Q: What chemical problem does this site pose for a binder?

A: The target is the cobalt import ATP-binding protein CbiO from Gammaproteobacteria, the subunit that uses ATP to power a transporter. Its site mixes an exposed strand, Phe33 to Leu37, with greasy side chains such as Leu158 and Leu160, and with charges of both signs: Glu29, Asp32, Glu162 and Asp175 against Arg143, Arg144 and Arg168. A binder has to cover the grease without leaving charges badly matched. Structures and outcomes here are all computed estimates, and only experiments could confirm them.

Q: These are the two chains, first the target.
Target: MTIALELKQLTKTYPGGVQALRGIDLQVEAGDFYALLGPNGAGKSTTIGIISSLVNKTSGQVNVFGYDLQKDVVNAKRQLGLVPQEFNFNPFETVQQIVVNQAGYYGVERKEAVIRSEKYLKQLDLWEKRGERARMLSGGMKRRLMIARALMHEPKLLILDEPTAGGRYRTSPLDVGLPQGFER
Starting binder: PPPFGLNPSEQAELSERIARKILRDVSMVLGTDDIEYISVKYKRINGRDELFVKFRIKGEEKIMRLRILYI

The two are predicted to dock like this:
Amino acid sequence: MTIALELKQLTKTYPGGVQALRGIDLQVEAGDFYALLGPNGAGKSTTIGIISSLVNKTSGQVNVFGYDLQKDVVNAKRQLGLVPQEFNFNPFETVQQIVVNQAGYYGVERKEAVIRSEKYLKQLDLWEKRGERARMLSGGMKRRLMIARALMHEPKLLILDEPTAGGRYRTSPLDVGLPQGFER
Amino acid sequence: PPPFGLNPSEQAELSERIARKILRDVSMVLGTDDIEYISVKYKRINGRDELFVKFRIKGEEKIMRLRILYI
Repeated sequence: MTIALELKQLTKTYPGGVQALRGIDLQVEAGDFYALLGPNGAGKSTTIGIISSLVNKTSGQVNVFGYDLQKDVVNAKRQLGLVPQEFNFNPFETVQQIVVNQAGYYGVERKEAVIRSEKYLKQLDLWEKRGERARMLSGGMKRRLMIARALMHEPKLLILDEPTAGGRYRTSPLDVGLPQGFER
Repeated sequence: PPPFGLNPSEQAELSERIARKILRDVSMVLGTDDIEYISVKYKRINGRDELFVKFRIKGEEKIMRLRILYI
């Protein structure tokens, strides 16, 4: 049994004393699908921010496929793809430039990144638009581009950060990434 | 802890909403529109809340286990 994501007594207190996380423990097994629910979005957003290295934890430990996110950030982040809730494209890059450049940030050689761009842009039905600027895409196409971008370094865990529906509960699917389970 | 005070009807509605949402995500990631929600069953197993989502993809019926985590 392989643990894809592990949070051990994770805390976060923001300046001003607001405790967004009060010592959460969580395990996500590889090859399974998970949905993350909570009474408010602050805990979820903070957790995702810590996992993506946008928010500094106060205490506790985060492991991604056994790699400590603080002590071995490069190997931990290589296992993880994040599809953010908000679009955040460089407005001057084309669809293909966005995904190729993303792969480069993770150390994927450019020749391989170009090959992967064809694979993932075709998978997400964006290949024919590869030369268009990202700002010209529809909202649905922009979300597909975010997914393609997150797949370029071929992570083992994929997290989709989606807005929750109104009501008594907040939901955000935490998808345990394929590559391990993707071909099933 | 499990969903807060939901009656069976409310739990069924939440379960279906989550199941349909996860299938939309799967459809997008796999790049296929040939995916159809069929049903969902909620079970609490060994203190864990799990959804068993039955769906059809490319003509084949499949069941996906979705584990619910609370923060």
How does the binder sit on the site?

A: In the model, the binder's strand 3, residues 64 to 70, pairs with the target's exposed strand, while its helix 1 lies across Glu162, Leu158 and the arginines.

Q: The first step makes two changes, Asp25→Asn in helix 1 and Leu66→Tyr in strand 3. What happens?

A: Asp25 rests on the target's Leu160, with its negative charge near Glu162 and Asp175. Leu66 covers Phe33, Tyr34 and Ala35. The pair underperforms the parent sequence in silico, so the parent stays. The model places neither new side chain reliably, so the contacts can't say which change hurts. One possibility is that the larger, more polar Tyr suits this greasy patch poorly.

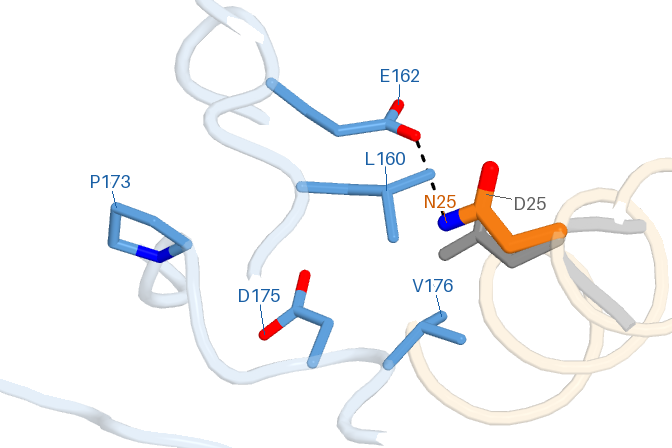
Asp25→Asn, with the old side chain gray, the new one orange, and target residues including Leu160, Glu162 and Asp175 blue. In every panel, a dashed line is a polar contact in that particular model; the text follows the consensus of the predictions, so the two can differ.

Q: Next, Leu66→Ile alone, at that same strand position?

A: The Leu being replaced touches Phe33, Tyr34 and Ala35. With Ile, the design outperforms the parent sequence in the predictions and becomes the new parent. Ile66 keeps Phe33 and Tyr34 but loses Ala35, and Val29 in helix 1 no longer reaches Leu158. Since contacts are lost, not gained, they don't explain the improvement; Ile does at least keep the position greasy.

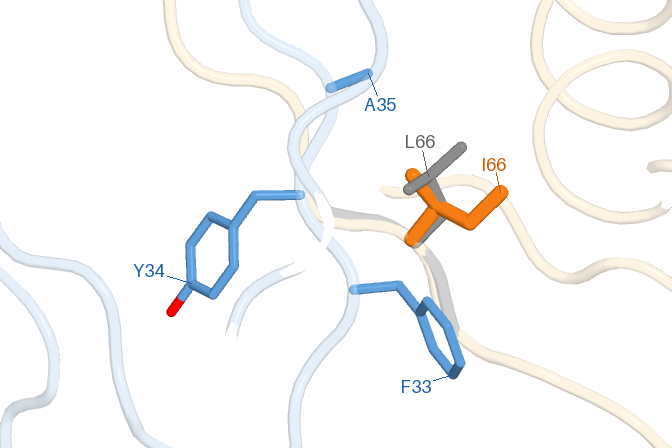
Leu66→Ile beside the target's Phe33, Tyr34 and Ala35.

Q: The following step pairs Leu14→Arg with Asp25→Thr, both in helix 1. How does it fare?

A: Leu14 only grazes the target's Leu37 and Thr171, while Asp25 lies on Leu160 near the like charge of Glu162. This version underperforms in silico, and the parent sequence is kept. Arg14 finds no lasting partner; Thr25 still meets Leu160 and no longer faces Glu162 with a like charge. Relieving that repulsion evidently doesn't rescue the pair, and the two effects can't be separated.

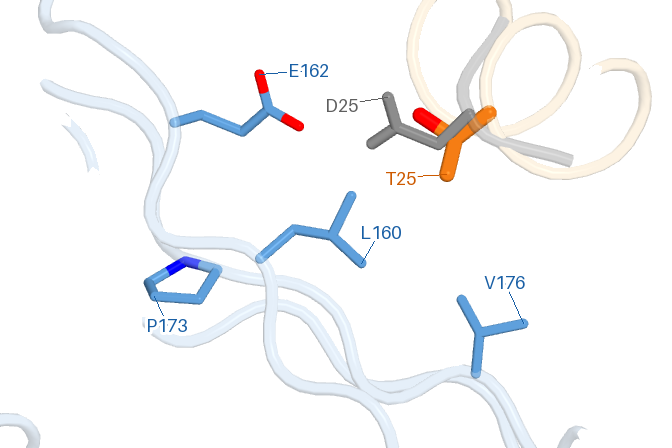
Asp25→Thr near target residues Leu160, Glu162, Pro173 and Val176.

Q: What about Asp25→Ala together with Ile57→Leu in strand 2?

A: Asp25 has the contacts just described, and Ile57 makes only slight contact with the target's Phe182. The result is level with the parent sequence, which stays. Ala25 hardly reaches Leu160, and Leu57 holds no stable contact. Perhaps losing the like charge offsets losing the contact, but the paired change leaves that open.

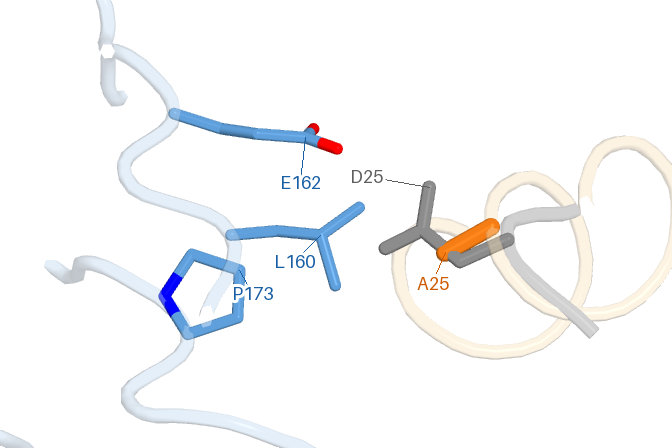
Asp25→Ala near target residues Leu160, Glu162 and Pro173.

Q: Now a single change in strand 3, Arg65→Lys. Does the positive charge suffice?

A: Arg65 forms a salt bridge with the target's Asp32. The Lys version underperforms the parent sequence in silico and is set aside. Lys65 makes only weak contact with Asp32 and Phe33, and the salt bridge is gone. Charge alone seems not to be enough; the shorter reach of Lys may be why.

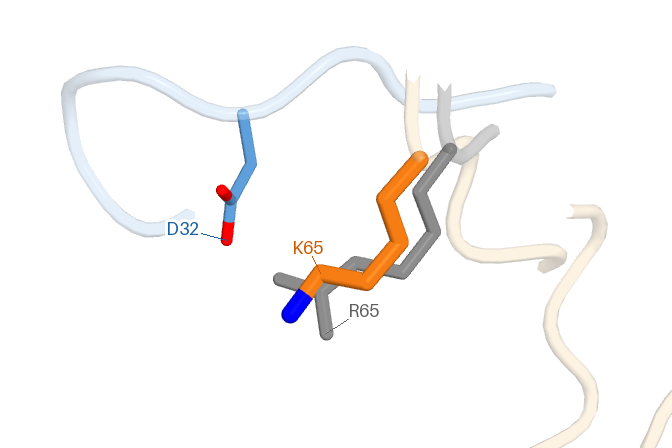
Arg65→Lys opposite the target's Asp32.

Q: And Ile71→Leu, at the binder's last residue?

A: Ile71 nestles among the target's Ile24, Leu26, Leu36, Gly43 and Thr47, and its backbone hydrogen-bonds with that of Leu37. The change neither helps nor hurts in the predictions, so the parent sequence remains. Leu71 keeps the backbone bond but trades the side-chain contacts for Lys44. The shared backbone bond may help explain the tolerance.

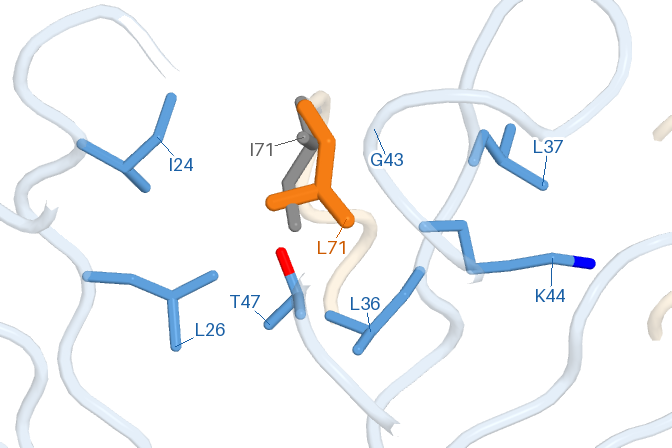
Ile71→Leu among target residues including Leu26, Leu36, Leu37, Lys44 and Thr47.

Q: Two helix 1 changes come next, Lys21→Leu and Val26→Leu. What do they do?

A: Lys21 bridges to Glu162 and lies against Pro173; Val26 touches Phe33. Together the changes come out even with the parent sequence, which is retained. Leu21 gives up the salt bridge but still touches Glu162 and Pro173 and adds Thr171, while Leu26 shifts to Phe182. Added greasy contact may be making up for the lost charge pair.

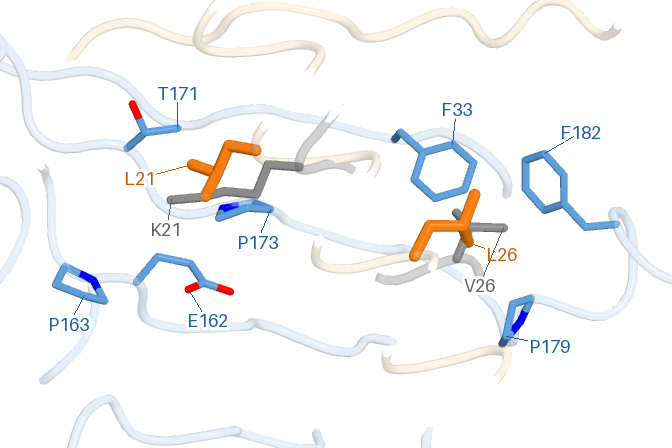
Lys21→Leu and Val26→Leu near target residues including Phe33, Glu162, Pro173 and Phe182.

Q: Then Glu10→Met and Val29→Leu, again in helix 1?

A: Glu10 forms a salt bridge with the target's Arg168. Val29's backbone hydrogen-bonds to Gln123, but its side chain lacks a steady partner. The pair outperforms in silico and becomes the parent sequence. Met10 touches nothing consistently, whereas Leu29 keeps the backbone bond and now covers Leu158. The larger greasy side chain at 29 is a plausible source of the gain, though it isn't tested apart from Met10.

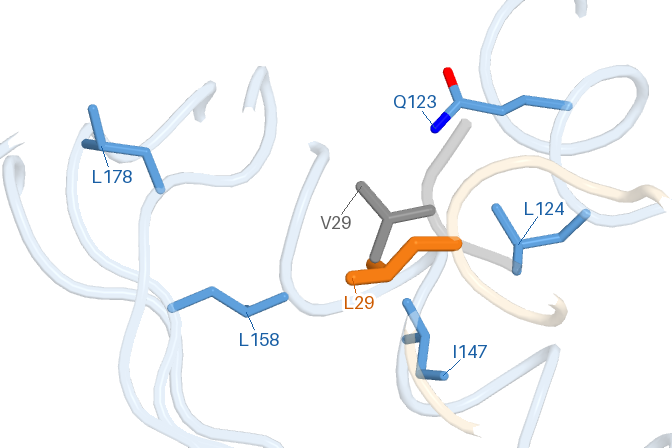
Val29→Leu near target residues Gln123, Leu124, Ile147, Leu158 and Leu178.

Q: Gly5→Ala, in the loop before helix 1, is tried alone. Any effect?

A: Gly5 has no steady contact with the target, and the change makes no real difference to the predicted ranking. The parent sequence stands. Ala5 touches nothing either, though elsewhere Ile22 gains Pro173 and Leu29 gains Ile147. A small residue away from the interface has little direct influence to exert.

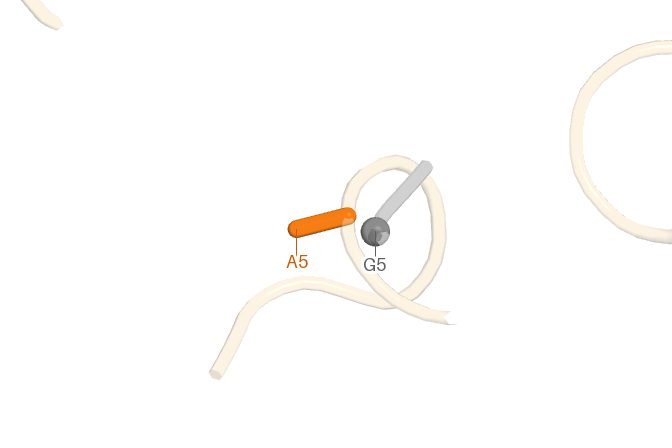
Gly5→Ala, with no target residue close enough to be drawn.

Q: Next come Pro1→Ser in the leading loop and Arg67→Leu in strand 3. What is at stake?

A: Pro1 touches nothing steadily. Arg67 bridges to Glu29 and Asp32, hydrogen-bonds to Tyr34 and lies against it, and pairs through its backbone with Phe33 and Ala35. The double change underperforms the parent sequence by a wide margin in silico and is dropped. Neither new residue is placed with confidence. Leu cannot replace a positive charge facing two acids, which likely accounts for much of the fall.

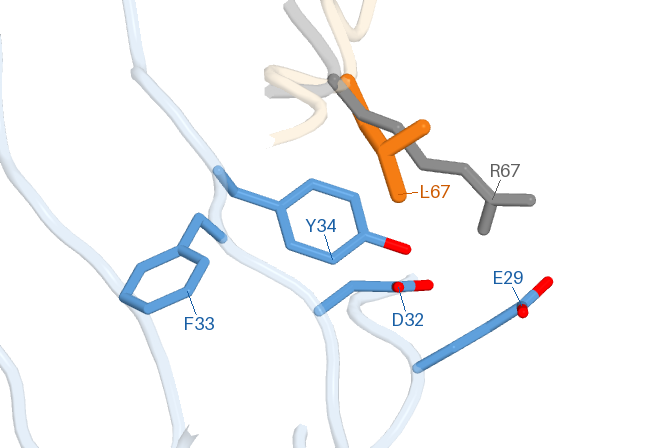
Arg67→Leu laid onto the earlier design's pose, near the target's Glu29, Asp32, Phe33 and Tyr34.

Q: Arg65→Leu with Ile71→Val revisits two positions. How does that go?

A: Arg65 holds its salt bridge to Asp32, and Ile71 sits in its greasy pocket with the backbone bond to Leu37. Again the drop is large: the pair is predicted to fall far behind the parent sequence, which stays. Leu65 just brushes Phe33. Val71 keeps the backbone bond, Ile24 and Leu36, and adds Lys44. Arg67 loses its hydrogen bond to Tyr34, while Met64 gains Phe182. The missing charge at 65 is the likelier culprit, as Lys there also does worse, but the pair isn't split.

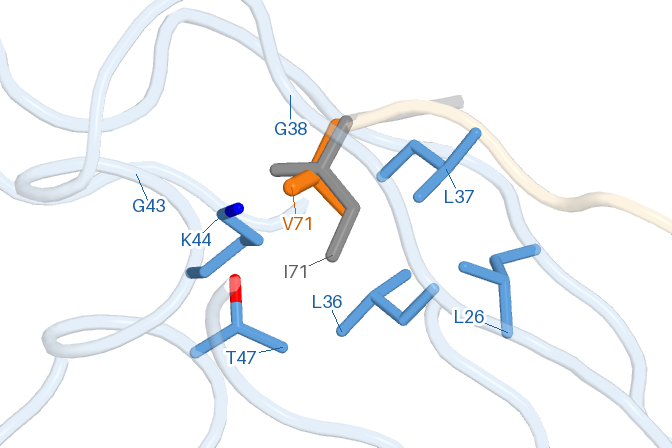
Ile71→Val near target residues including Leu36, Leu37, Gly43, Lys44 and Thr47.

Q: Then Asp25→Ser and Leu69→Ile, one in helix 1 and one in strand 3?

A: Asp25 has Leu160 beneath it and the acids Glu162 and Asp175 nearby. Leu69 covers Leu26, Tyr34 and Leu36, with backbone bonds to Ala35 and Leu37. The combination underperforms in silico, leaving the parent sequence in place. Ser25 hydrogen-bonds to Glu162, and Ile69 repeats every contact Leu69 makes. Nothing in these contacts explains the loss.

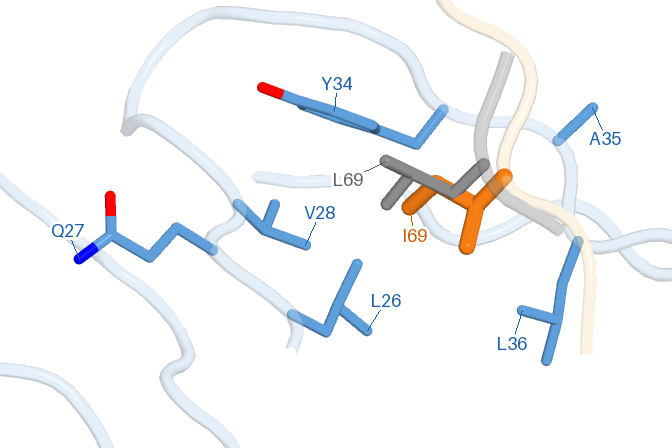
Leu69→Ile near target residues including Leu26, Tyr34, Ala35 and Leu36.

Q: Position 69 changes again, Leu69→Gly, alongside Gly5→Ala. What does removing the side chain do?

A: Leu69 has the contacts just listed, and Gly5 has none. This version outperforms the parent sequence in the predictions and replaces it. Gly69 keeps both backbone bonds but loses the greasy contacts, and Arg67 loses its hydrogen bond to Tyr34. Because Gly5→Ala alone made no difference on the same parent, the gain points to Gly69, although the contacts don't show why.

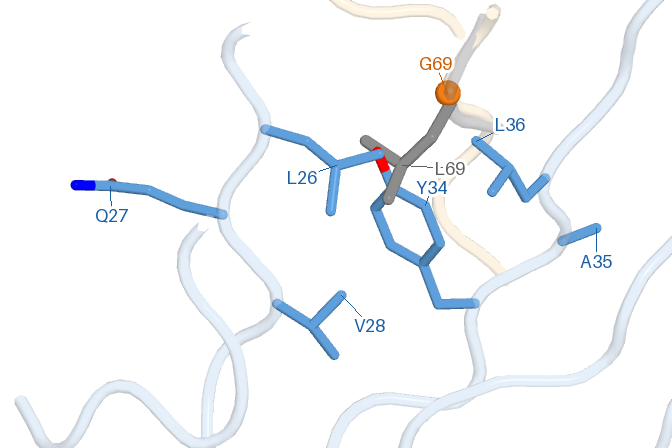
Leu69→Gly near target residues including Leu26, Tyr34, Ala35 and Leu36.

Q: What of Pro8→Asp, near the start of helix 1?

A: Pro8 has no steady contact with the target. The design performs on par with the parent sequence, which is kept. Asp8 makes no contact either, in keeping with a position outside the interface.

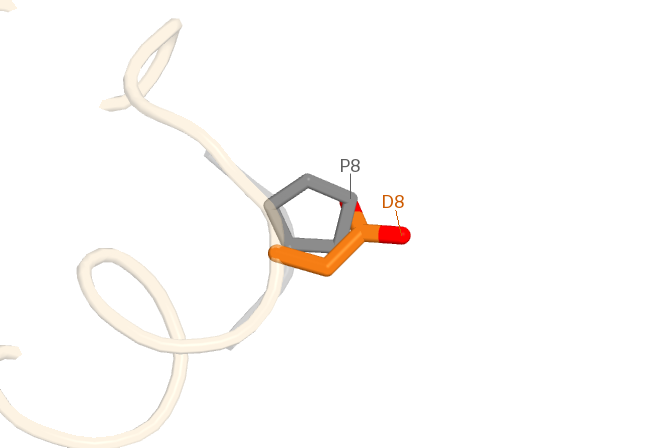
Pro8→Asp, with no target residue close enough to be drawn.

Q: And Ile22→Phe in helix 1 with Arg48→Glu in strand 2?

A: Ile22 touches Asp175, and Arg48 touches nothing steadily. The pair outperforms in silico and becomes the parent sequence. Phe22 keeps Asp175 and adds Phe33, Tyr34 and Ala35; Glu48 stays free. Arg67 gives up its salt bridge with Glu29 but gains a hydrogen bond to the backbone of Gln27. The broad aromatic ring plausibly helps by covering more grease, though Glu48's share is unknown.

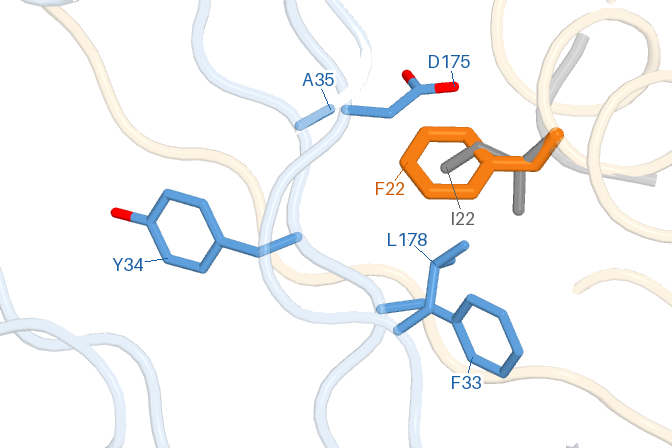
Ile22→Phe near the target's Phe33, Tyr34, Ala35, Asp175 and Leu178.

Q: Which sequence stands as the best overall?

A: The last parent sequence, carrying Ala5, Met10, Phe22, Leu29, Glu48, Ile66 and Gly69. It is predicted to outperform the starting design by a large margin, with a confidently modelled interface.
Final binder: PPPFALNPSMQAELSERIARKFLRDVSMLLGTDDIEYISVKYKRINGEDELFVKFRIKGEEKIMRIRIGYI

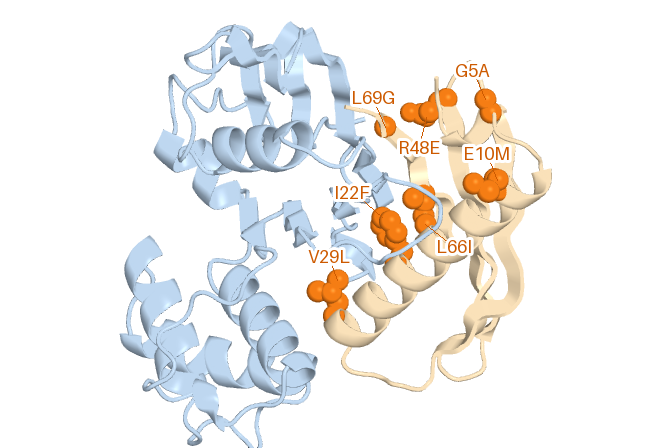
The whole final complex, target pale blue and binder pale orange, with side chains that differ from the start as orange spheres.

Q: So what does this target want from a binder?

A: The predictions favor a strand that pairs with the target's Phe33 to Leu37 and carries arginines at 65 and 67 to face its acids. Lys at 65 does worse, and Leu at either position appears only in pairs that fall far behind. Position 66 favors Ile; Tyr there comes in a losing pair. Position 69 favors Gly, so more side-chain contact isn't always better.

On the helix, greasy bulk looks useful at 22, as Phe, and at 29, as Leu, though each arrives with a second change. Asp25 is best left alone: despite its like-charged neighbors, no replacement is predicted to improve the design, and only the pair with Ala holds level. Lys21 and Val26 tolerate Leu together, and position 71 tolerates Leu. Above all, avoid stripping positive charge from the strand facing Asp32, and don't count on changes at 5 or 8, which touch nothing, to improve binding.